Nanobody replacements against a tick CUB domain-containing protein

The surface covered by the starting nanobody lay mainly along the β-strands of a CUB domain-containing protein from hard ticks (Ixodidae). It offered an accessible stretch of backbone, a mixture of hydrophobic and acidic side chains, and a neighbouring loop. All structures and binding outcomes described here were computed, not measured.

Target sequence: MEFITTPRFPDDYPPNTDCVWIIEPDVWGTQVKLNFSSFSLEDNCSVDWLDVKSGSNGLAPSVNHYCGQRNPSTLIGTAFMLIFHSDSVGSAKGFNISISAVGLGE

Starting nanobody, numbered sequentially along the chain: QVQLVESGGGLVQAGGSLRLSCAASGSTVSTLVMGWYRQAPGKQRELVAVINPGGGTDYADSVEGRSTISSDNAKNTVYLQLSSLKPEDTAVYYCNAYEYNSRIAAPSPMYWGQGTQVTVSS

Predicted starting complex, target first:
């Protein structure tokens, strides 16, 4: 099981930060599961957000655009691209996402 | 560390064409995933086109057939050619880059240029 977090987690994330994660399973034909164990971003969704795309490039369909304090539901898919953005003001604890494989025979 | 500088924006009549340029420094464009985003007033920033290491390209539906993304590795520059421009294409266009990283827990920083304004008049 691996985890991805905003920078400095569990401390507040830094301003003016843009990060990208590409999450693909090691074994072709398996799926990945994203579980949000912690999620807290600035309430203004136009300035701080996490975008989750169903696929491994930026033109993949956006599954969800997350912000604010509500913890997202678990996601399962064949690949994900996550893009985090923070602006110059406002901050929060950020997120911690656990990543696990879900595959044939699992 | 990676710096991106856009140029080539301006005012153009509908039906016209523009070529946007993005000069990179601090890394070679052939090792980056490079893209162009745009943001119209009051709208969310949207990805327009992407070029991968090795030259593979992909386009948003809104500009497919009317745009071409390309790279000139000798000049370390990526271009977006826009044609058959419409007033709806009016936006600030941003160059974007990140390194492809297959390590799940190791994020890649995403780099942005300052933006170049494209205005399409009718």
């Amino acid at each position: 099981m691996e985890f991805i977090t905003t920078p400095r987690f569990p401390d507040d994330y830094p301003p003016n930060t843009d990060c990208v994660w590409i999450i693909e399973p090691d074994v072709w034909g398996t799926q990945v599961k994203l579980n949000f164990s912690s999620f807290s971003l600035e309430d203004n969704c136009s300035v701080d957000w996490l975008d989750v795309k169903s696929g491994s490039n930026g033109l993949a369909p956006s599954v969800n655009h997350y912000c604010g304090q509500r913890n997202p539901s678990t996601l399962i898919g064949t690949a994900f691209m996550l893009i985090f953005h923070s602006d110059s003001v406002g901050s929060a604890k950020g997120f911690n996402i656990s990543i696990s494989a879900v595959g044939l025979g699992e | 560390q990676v710096q991106l500088v856009e140029s080539g924006g301006g005012l153009v009549q509908a039906g016209g064409s523009l070529r946007l340029s993005c000069a990179a420094s601090g890394s070679t464009v052939s090792t980056l995933v490079m893209g162009w985003y745009r943001q119209a007033p009051g709208k969310q920033r949207e990805l327009v086109a992407v070029i991968n290491p090795g030259g593979g390209t992909d386009y948003a539906d809104s500009v497919e057939g009317r745009s071409t993304i390309s790279s000139d590795n000798a000049k370390n520059t990526v271009y977006l050619q826009l044609s058959s421009l419409k007033p709806e294409d009016t936006a600030v266009y941003y160059c974007n880059a990140y390194e492809y990283n297959s390590r799940i827990a190791a994020p890649s920083p995403m780099y942005w240029g300052q933006g170049t304004q494209v205005t399409v008049s009718s």

In the binder's CDR3, Ser108 and Met110 made backbone hydrogen bonds with target Val20 and Asp18, respectively. Binder Tyr98 rested on target Val20 and Met81, while binder Leu47 and Asp58 met the target loop at Leu59. This design was the first incumbent, meaning the best so far, from which each mutant was made.

Mutant 1. The A105G, P107E variant was predicted to bind far more strongly than the incumbent. In CDR3, Ala105 had only grazed target Glu2 and Ile4, whereas Gly105 formed a backbone hydrogen bond with target Ile22. Glu107 kept proline's contacts with target Cys19 and Trp21, and binder Ile104 gained target Glu24. Glycine's flexibility may have extended the backbone pairing, although neither replacement was tested alone. Both were carried forward.

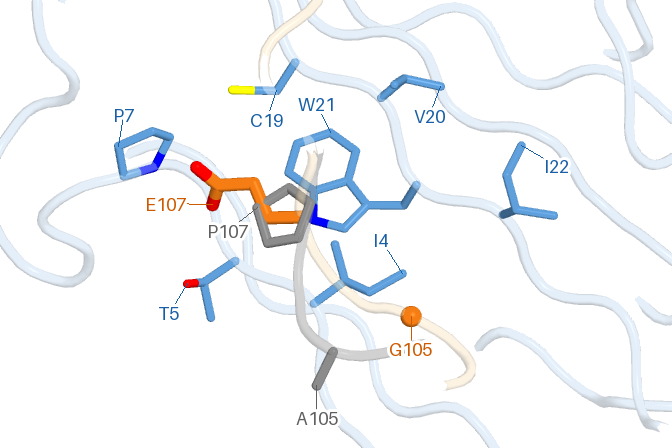
P107E and A105G, with old side chains in gray and new in orange, beside target Cys19, Trp21 and Ile22 in blue. Dashes in these pictures mark polar contacts in a single prediction; the text goes by what most predictions agree on, which may be fewer bonds.

Mutant 2. D58N with Y59F was, by prediction, a probable impairment. In CDR2, position 58 still lay against target Leu59 and position 59 still brushed it. A charge and a hydroxyl were removed, but the contacts did not explain the decline.

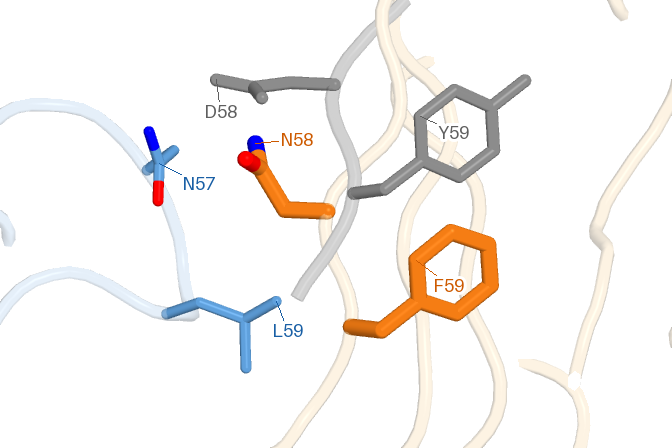
D58N and Y59F near target Asn57 and Leu59.

Mutant 3. For Y59F with G105Y, binding was expected to fall sharply. The nanobody could no longer be placed reliably on the target. Gly105 had bonded to the backbone of target Ile22, and an aromatic ring plausibly obstructed so close an approach.

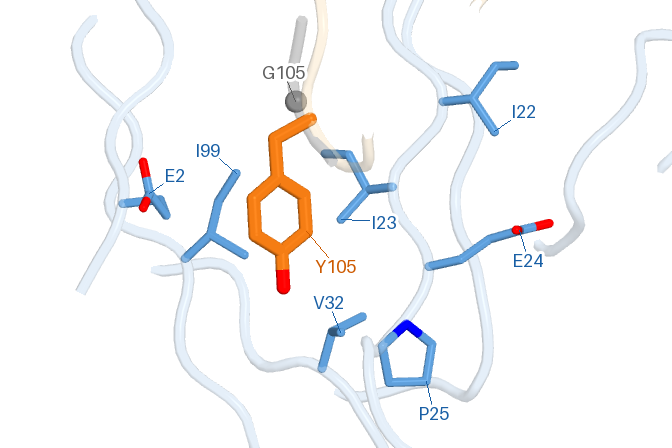
G105Y among target Ile22, Ile23, Glu24 and Pro25.

Mutant 4. Variant I104V, E107S was predicted to lower affinity. Ile104 had lain against target Ile23, Glu24 and Pro25; the shorter valine met Glu2 and Ile99 instead. Ser107 kept target Trp21 but lost Cys19. The bond from binder Gly105 to target Ile22 also disappeared, suggesting that CDR3 had shifted.

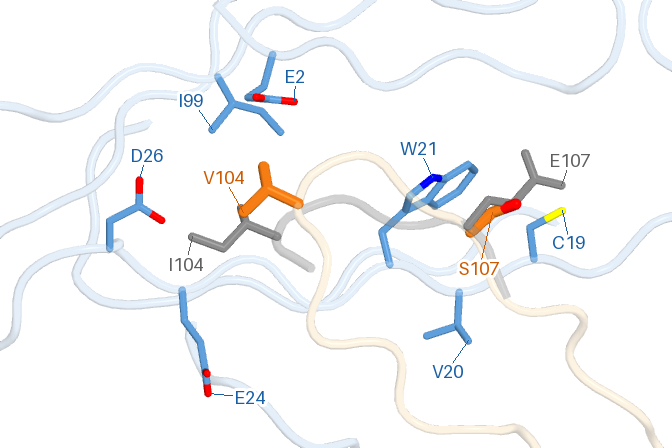
I104V and E107S with target Glu2, Cys19, Trp21 and Ile99.

Mutant 5. The D58I, I104N variant lost much of its predicted affinity. No dependable complex emerged. Asparagine put a polar amide where Ile104 had covered target Ile23 through Pro25, which may have been costly, but the loss of Asp58 beside target Leu59 could also have contributed.

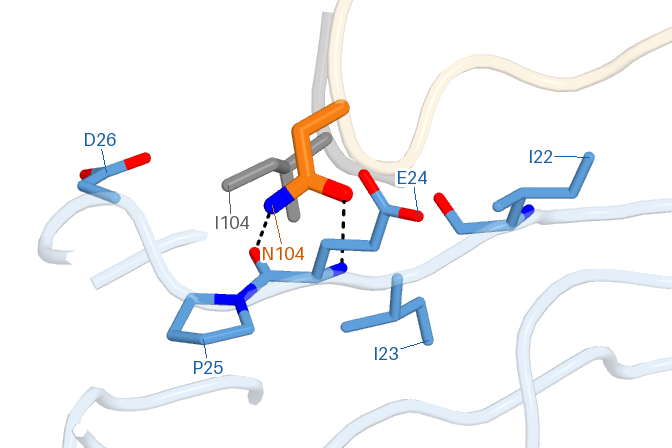
I104N beside target Ile23, Glu24 and Pro25.

Mutant 6. With Y59F and G105T, modelled binding was far weaker than the incumbent's. The binding geometry became uncertain. Threonine is much smaller than tyrosine, but its β-branch restricts the backbone, so the result again suggested that pairing with target Ile22 favored glycine.

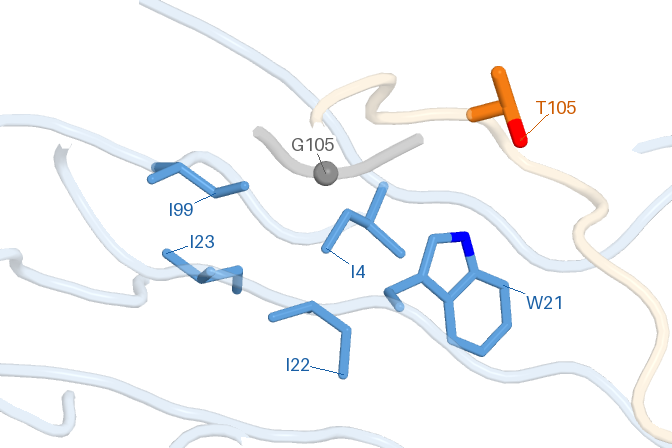
G105T, laid onto the earlier design's pose, near target Ile4, Trp21 and Ile22.

Mutant 7. Y98L with M110Y was computed to be a probable large impairment. Tyr98 had covered target Val20 and Met81, and Met110 had covered target Asp18, Val20 and Ile83. Shrinking one CDR3 side chain while enlarging the other may have spoiled the fit around Val20, but there was no trustworthy structure to confirm this.

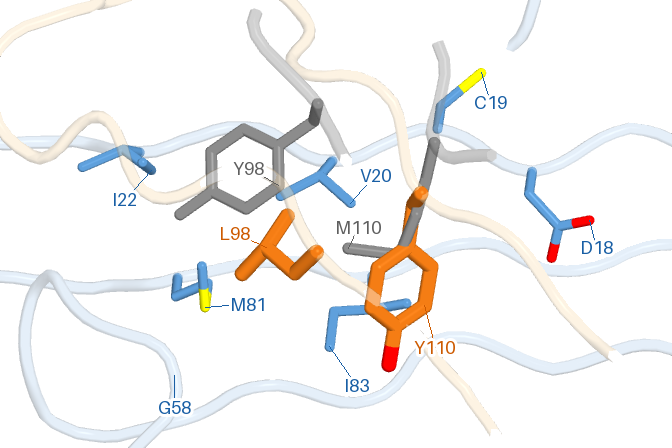
M110Y and Y98L over target Asp18, Val20, Met81 and Ile83.

Mutant 8. For Y59F with E107V, the model expected binding to fall. Phe59 still grazed target Leu59, and Val107 retained target Cys19 and Trp21. However, binder Ile104 picked up target Glu2 and Ile99, and binder Gly105 lost its bond to target Ile22. As in mutant 4, disturbed backbone pairing was a plausible cause.

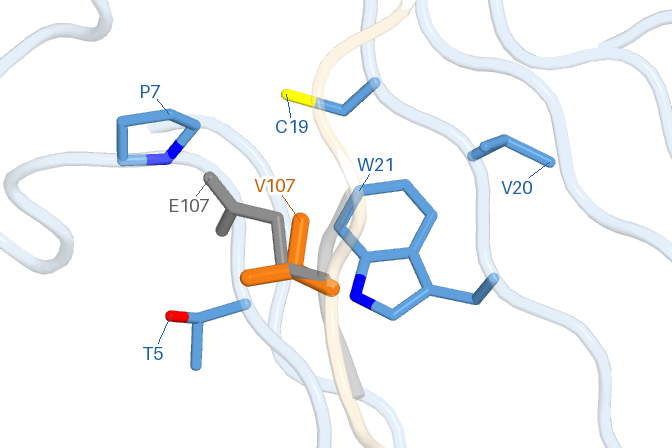
E107V beside target Pro7, Cys19 and Trp21.

Mutant 9. Variant A106E, S108G was classed in the prediction as strongly affinity-lowering. Its position on the target was unresolved. Ala106 had only skimmed target Val20 through Ile22, while Ser108 had bonded to the Val20 backbone. Glycine can make that bond too, but may have loosened the strand; the added charge was another possible cause.

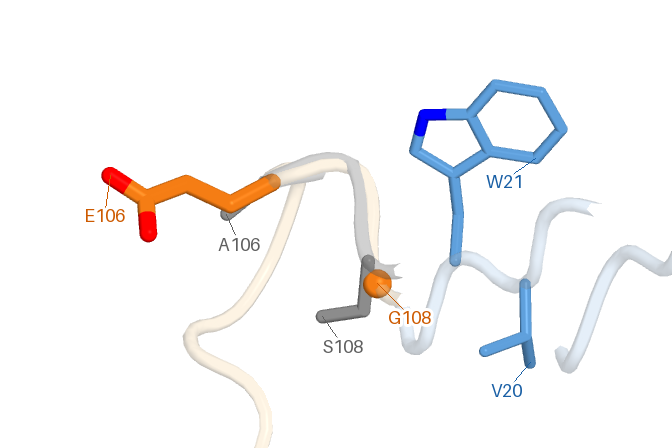
S108G and A106E alongside target Val20 and Trp21.

Mutant 10. The D58K, Y59V variant lost computed affinity. Despite the reversed charge and the missing ring, Lys58 still rested on target Leu59 and Val59 still touched it lightly. The contacts offered no explanation.

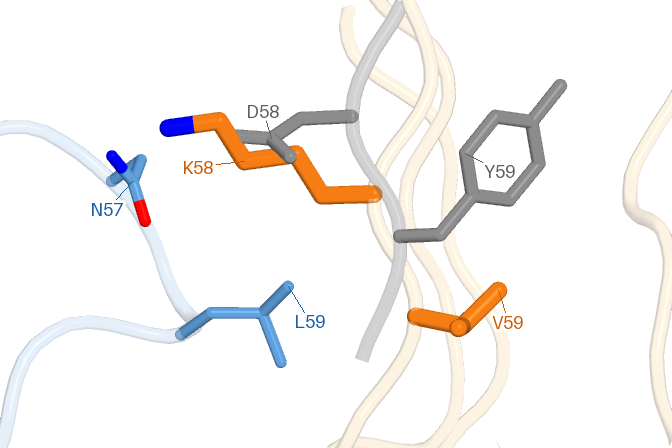
D58K and Y59V near target Asn57 and Leu59.

Mutant 11. The D58N, Y98H variant was predicted to bind far less strongly than the incumbent. His98 kept target Val20 but lost Met81, and Asn58 only brushed the target loop. Binder Met110 lost target Ile83 and binder Gly105 lost its backbone bond, although binder Tyr100 gained a hydrogen bond to target Glu24. The smaller, more polar ring probably covered the hydrophobic patch less well.

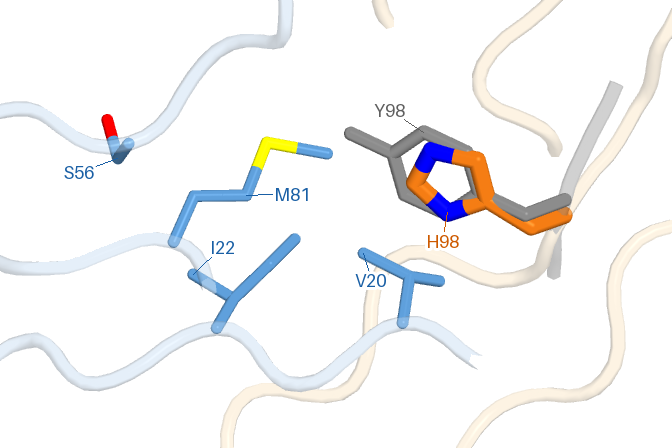
Y98H over target Val20, Ile22 and Met81.

Mutant 12. G105A with M110L was modelled as a probable severe impairment. No reliable arrangement was found after changing these residues, which had bonded to the backbone at target Ile22 and Asp18. The starting design had docked with Ala105, so the restored methyl group was perhaps not the whole explanation.

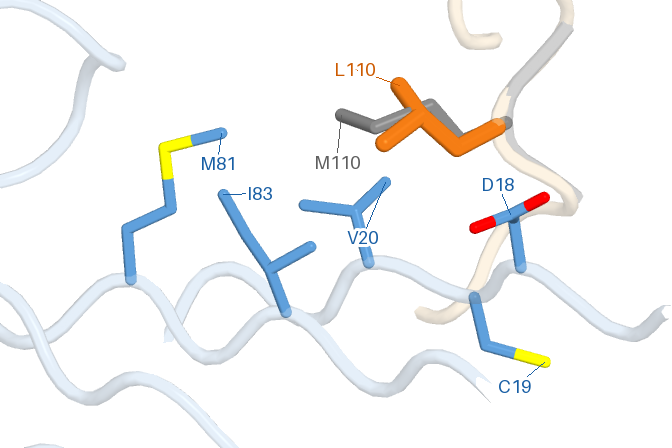
M110L near target Asp18, Val20 and Ile83.

Mutant 13. For E107M with P109Y, binding was expected to rise substantially. Met107 retained target Cys19 and Trp21 and also reached Pro7. Pro109 had scarcely met target Asp18, whereas Tyr109 lay against target Thr17 and Cys19. The flexible nonpolar chain and broad ring probably buried more surface beside the paired strand. Both entered the incumbent.

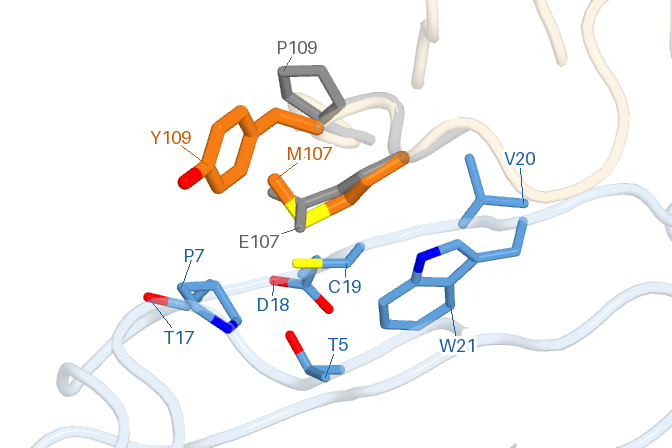
E107M and P109Y with target Pro7, Thr17, Cys19 and Trp21.

Mutant 14. Variant I104W, M110Y was annotated as lowering predicted affinity. Trp104 kept target Ile23 and exchanged Glu24 for Pro25, Val32, Ile99, Ser100 and Ala101. Tyr110 preserved the backbone bond to target Asp18 but lost Ile83. Wider contact did not ensure improvement, perhaps because a rigid ring fitted position 110 less well than methionine.

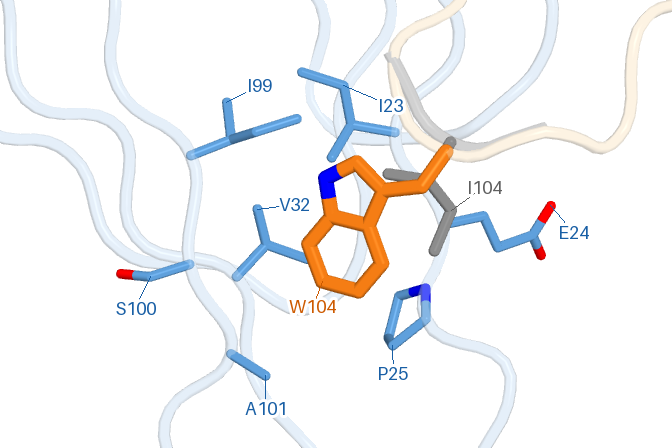
I104W among target Ile23, Pro25, Val32 and Ile99.

Mutant 15. The Y98R, A106R variant lost a great deal of modelled affinity. Tyr98 had spanned target Val20, Ile22 and Met81, but arginine retained only Val20. Position 106 stayed peripheral. A charged group seemed a poor substitute for the ring on this nonpolar patch, though the two effects were not separated.

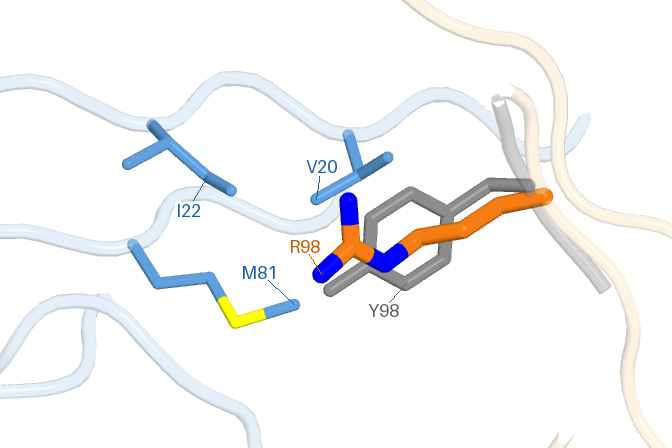
Y98R over target Val20, Ile22 and Met81.

Mutant 16. With V50Y and N101Q, the nanobody was predicted to bind more strongly than the incumbent. In CDR2, Val50 had hardly reached target Leu59, while Tyr50 settled against both Asn57 and Leu59. Binder position 101 made no consistent contact before or after, so tyrosine's reach was the likelier, though unproven, explanation. Both replacements were kept.

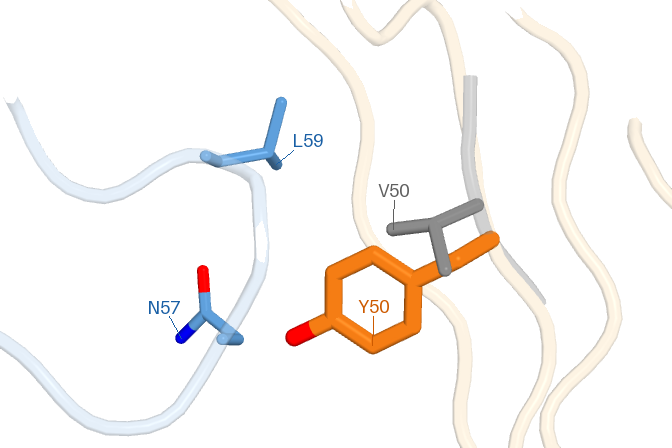
V50Y beside target Asn57 and Leu59.

Mutant 17. Y98D with I104L was a probable major impairment in the calculation. The complex could not be modelled with confidence. Aspartate would bring a short, charged side chain to target Val20, Ile22 and Met81, presumably a greater disruption than leucine beside target Ile23 and Glu24.

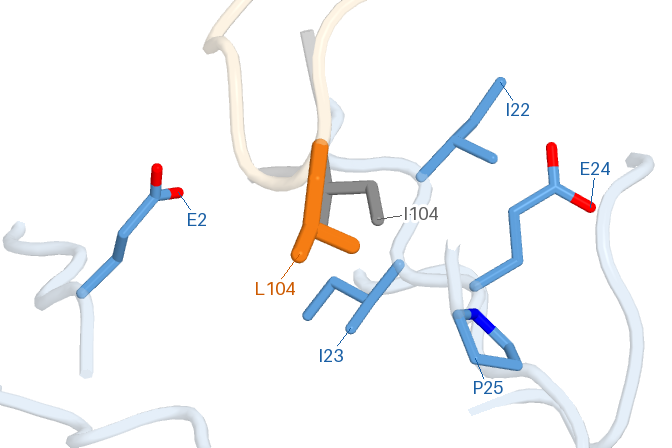
I104L near target Ile23, Glu24 and Pro25.

Mutant 18. For D58T with A106S, the model expected binding to fall. Thr58 stayed on target Leu59, and Ser106 remained at the margin of target Val20 and Trp21. Binder Tyr50, however, lost its contact with target Leu59, which suggested an indirect cost within CDR2.

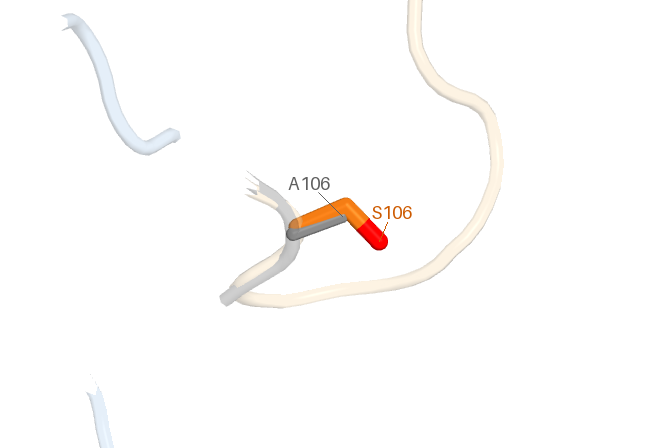
A106S, with no target residue close enough to be drawn.

Mutant 19. Variant Y50V, Y109E was predicted to be affinity-lowering. Val50 gave up target Asn57 and Leu59. Tyr109 had covered target Pro7, Thr17 and Cys19, whereas glutamate only grazed the like-charged target Asp18. Lost aromatic packing at both sites was a reasonable explanation.

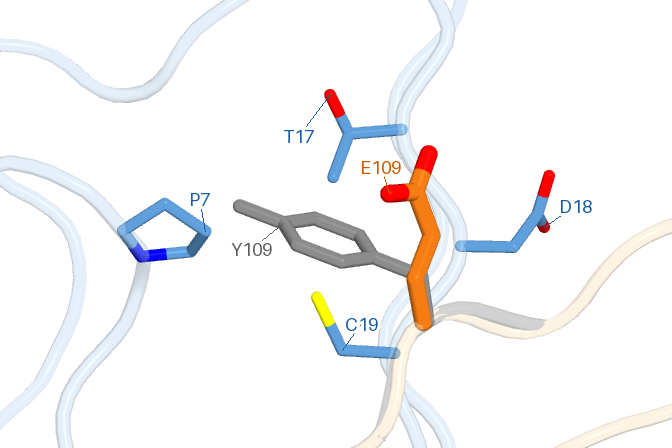
Y109E near target Pro7, Thr17, Asp18 and Cys19.

The best design overall was mutant 16, carrying V50Y, N101Q, A105G, P107M and P109Y relative to the start. It was predicted to bind far better than the starting nanobody, through a confidently modelled interface that also included a salt bridge from binder Arg103 to target Glu2.

Final sequence: QVQLVESGGGLVQAGGSLRLSCAASGSTVSTLVMGWYRQAPGKQRELVAYINPGGGTDYADSVEGRSTISSDNAKNTVYLQLSSLKPEDTAVYYCNAYEYQSRIGAMSYMYWGQGTQVTVSS

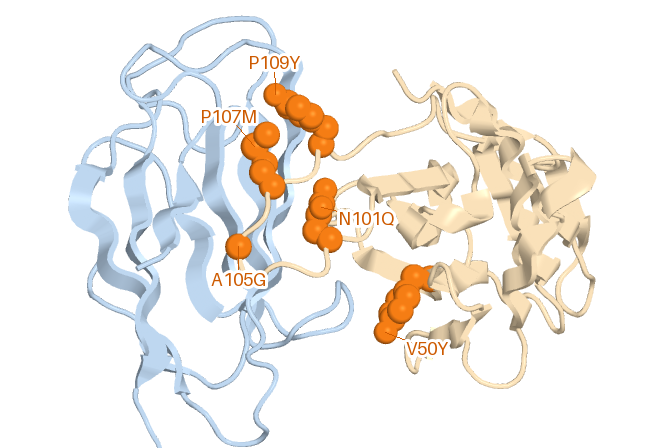
The final complex, with the target in pale blue, the binder in pale orange and side chains that differ from the start as orange spheres.

The predictions favored a CDR3 that paired with the target's backbone, joining binder Gly105, Ser108 and Met110 to target Ile22, Val20 and Asp18. Around that pairing they favored hydrophobic and aromatic side chains: Tyr98 over target Val20, Ile22 and Met81; Ile104 beside target Ile23; Met107 and Tyr109 around target Pro7 and Cys19; and Met110 reaching target Ile83. At target Leu59, the preferred combination was binder Tyr50 with Leu47 and Asp58 retained. Because replacements came in pairs, the warnings for individual positions remained inferences. The predictions argued against a side chain at binder position 105, glycine at 108, smaller or charged residues at 98, an acid at 109, and the substitutes tried for Asp58, Ile104 and Met110.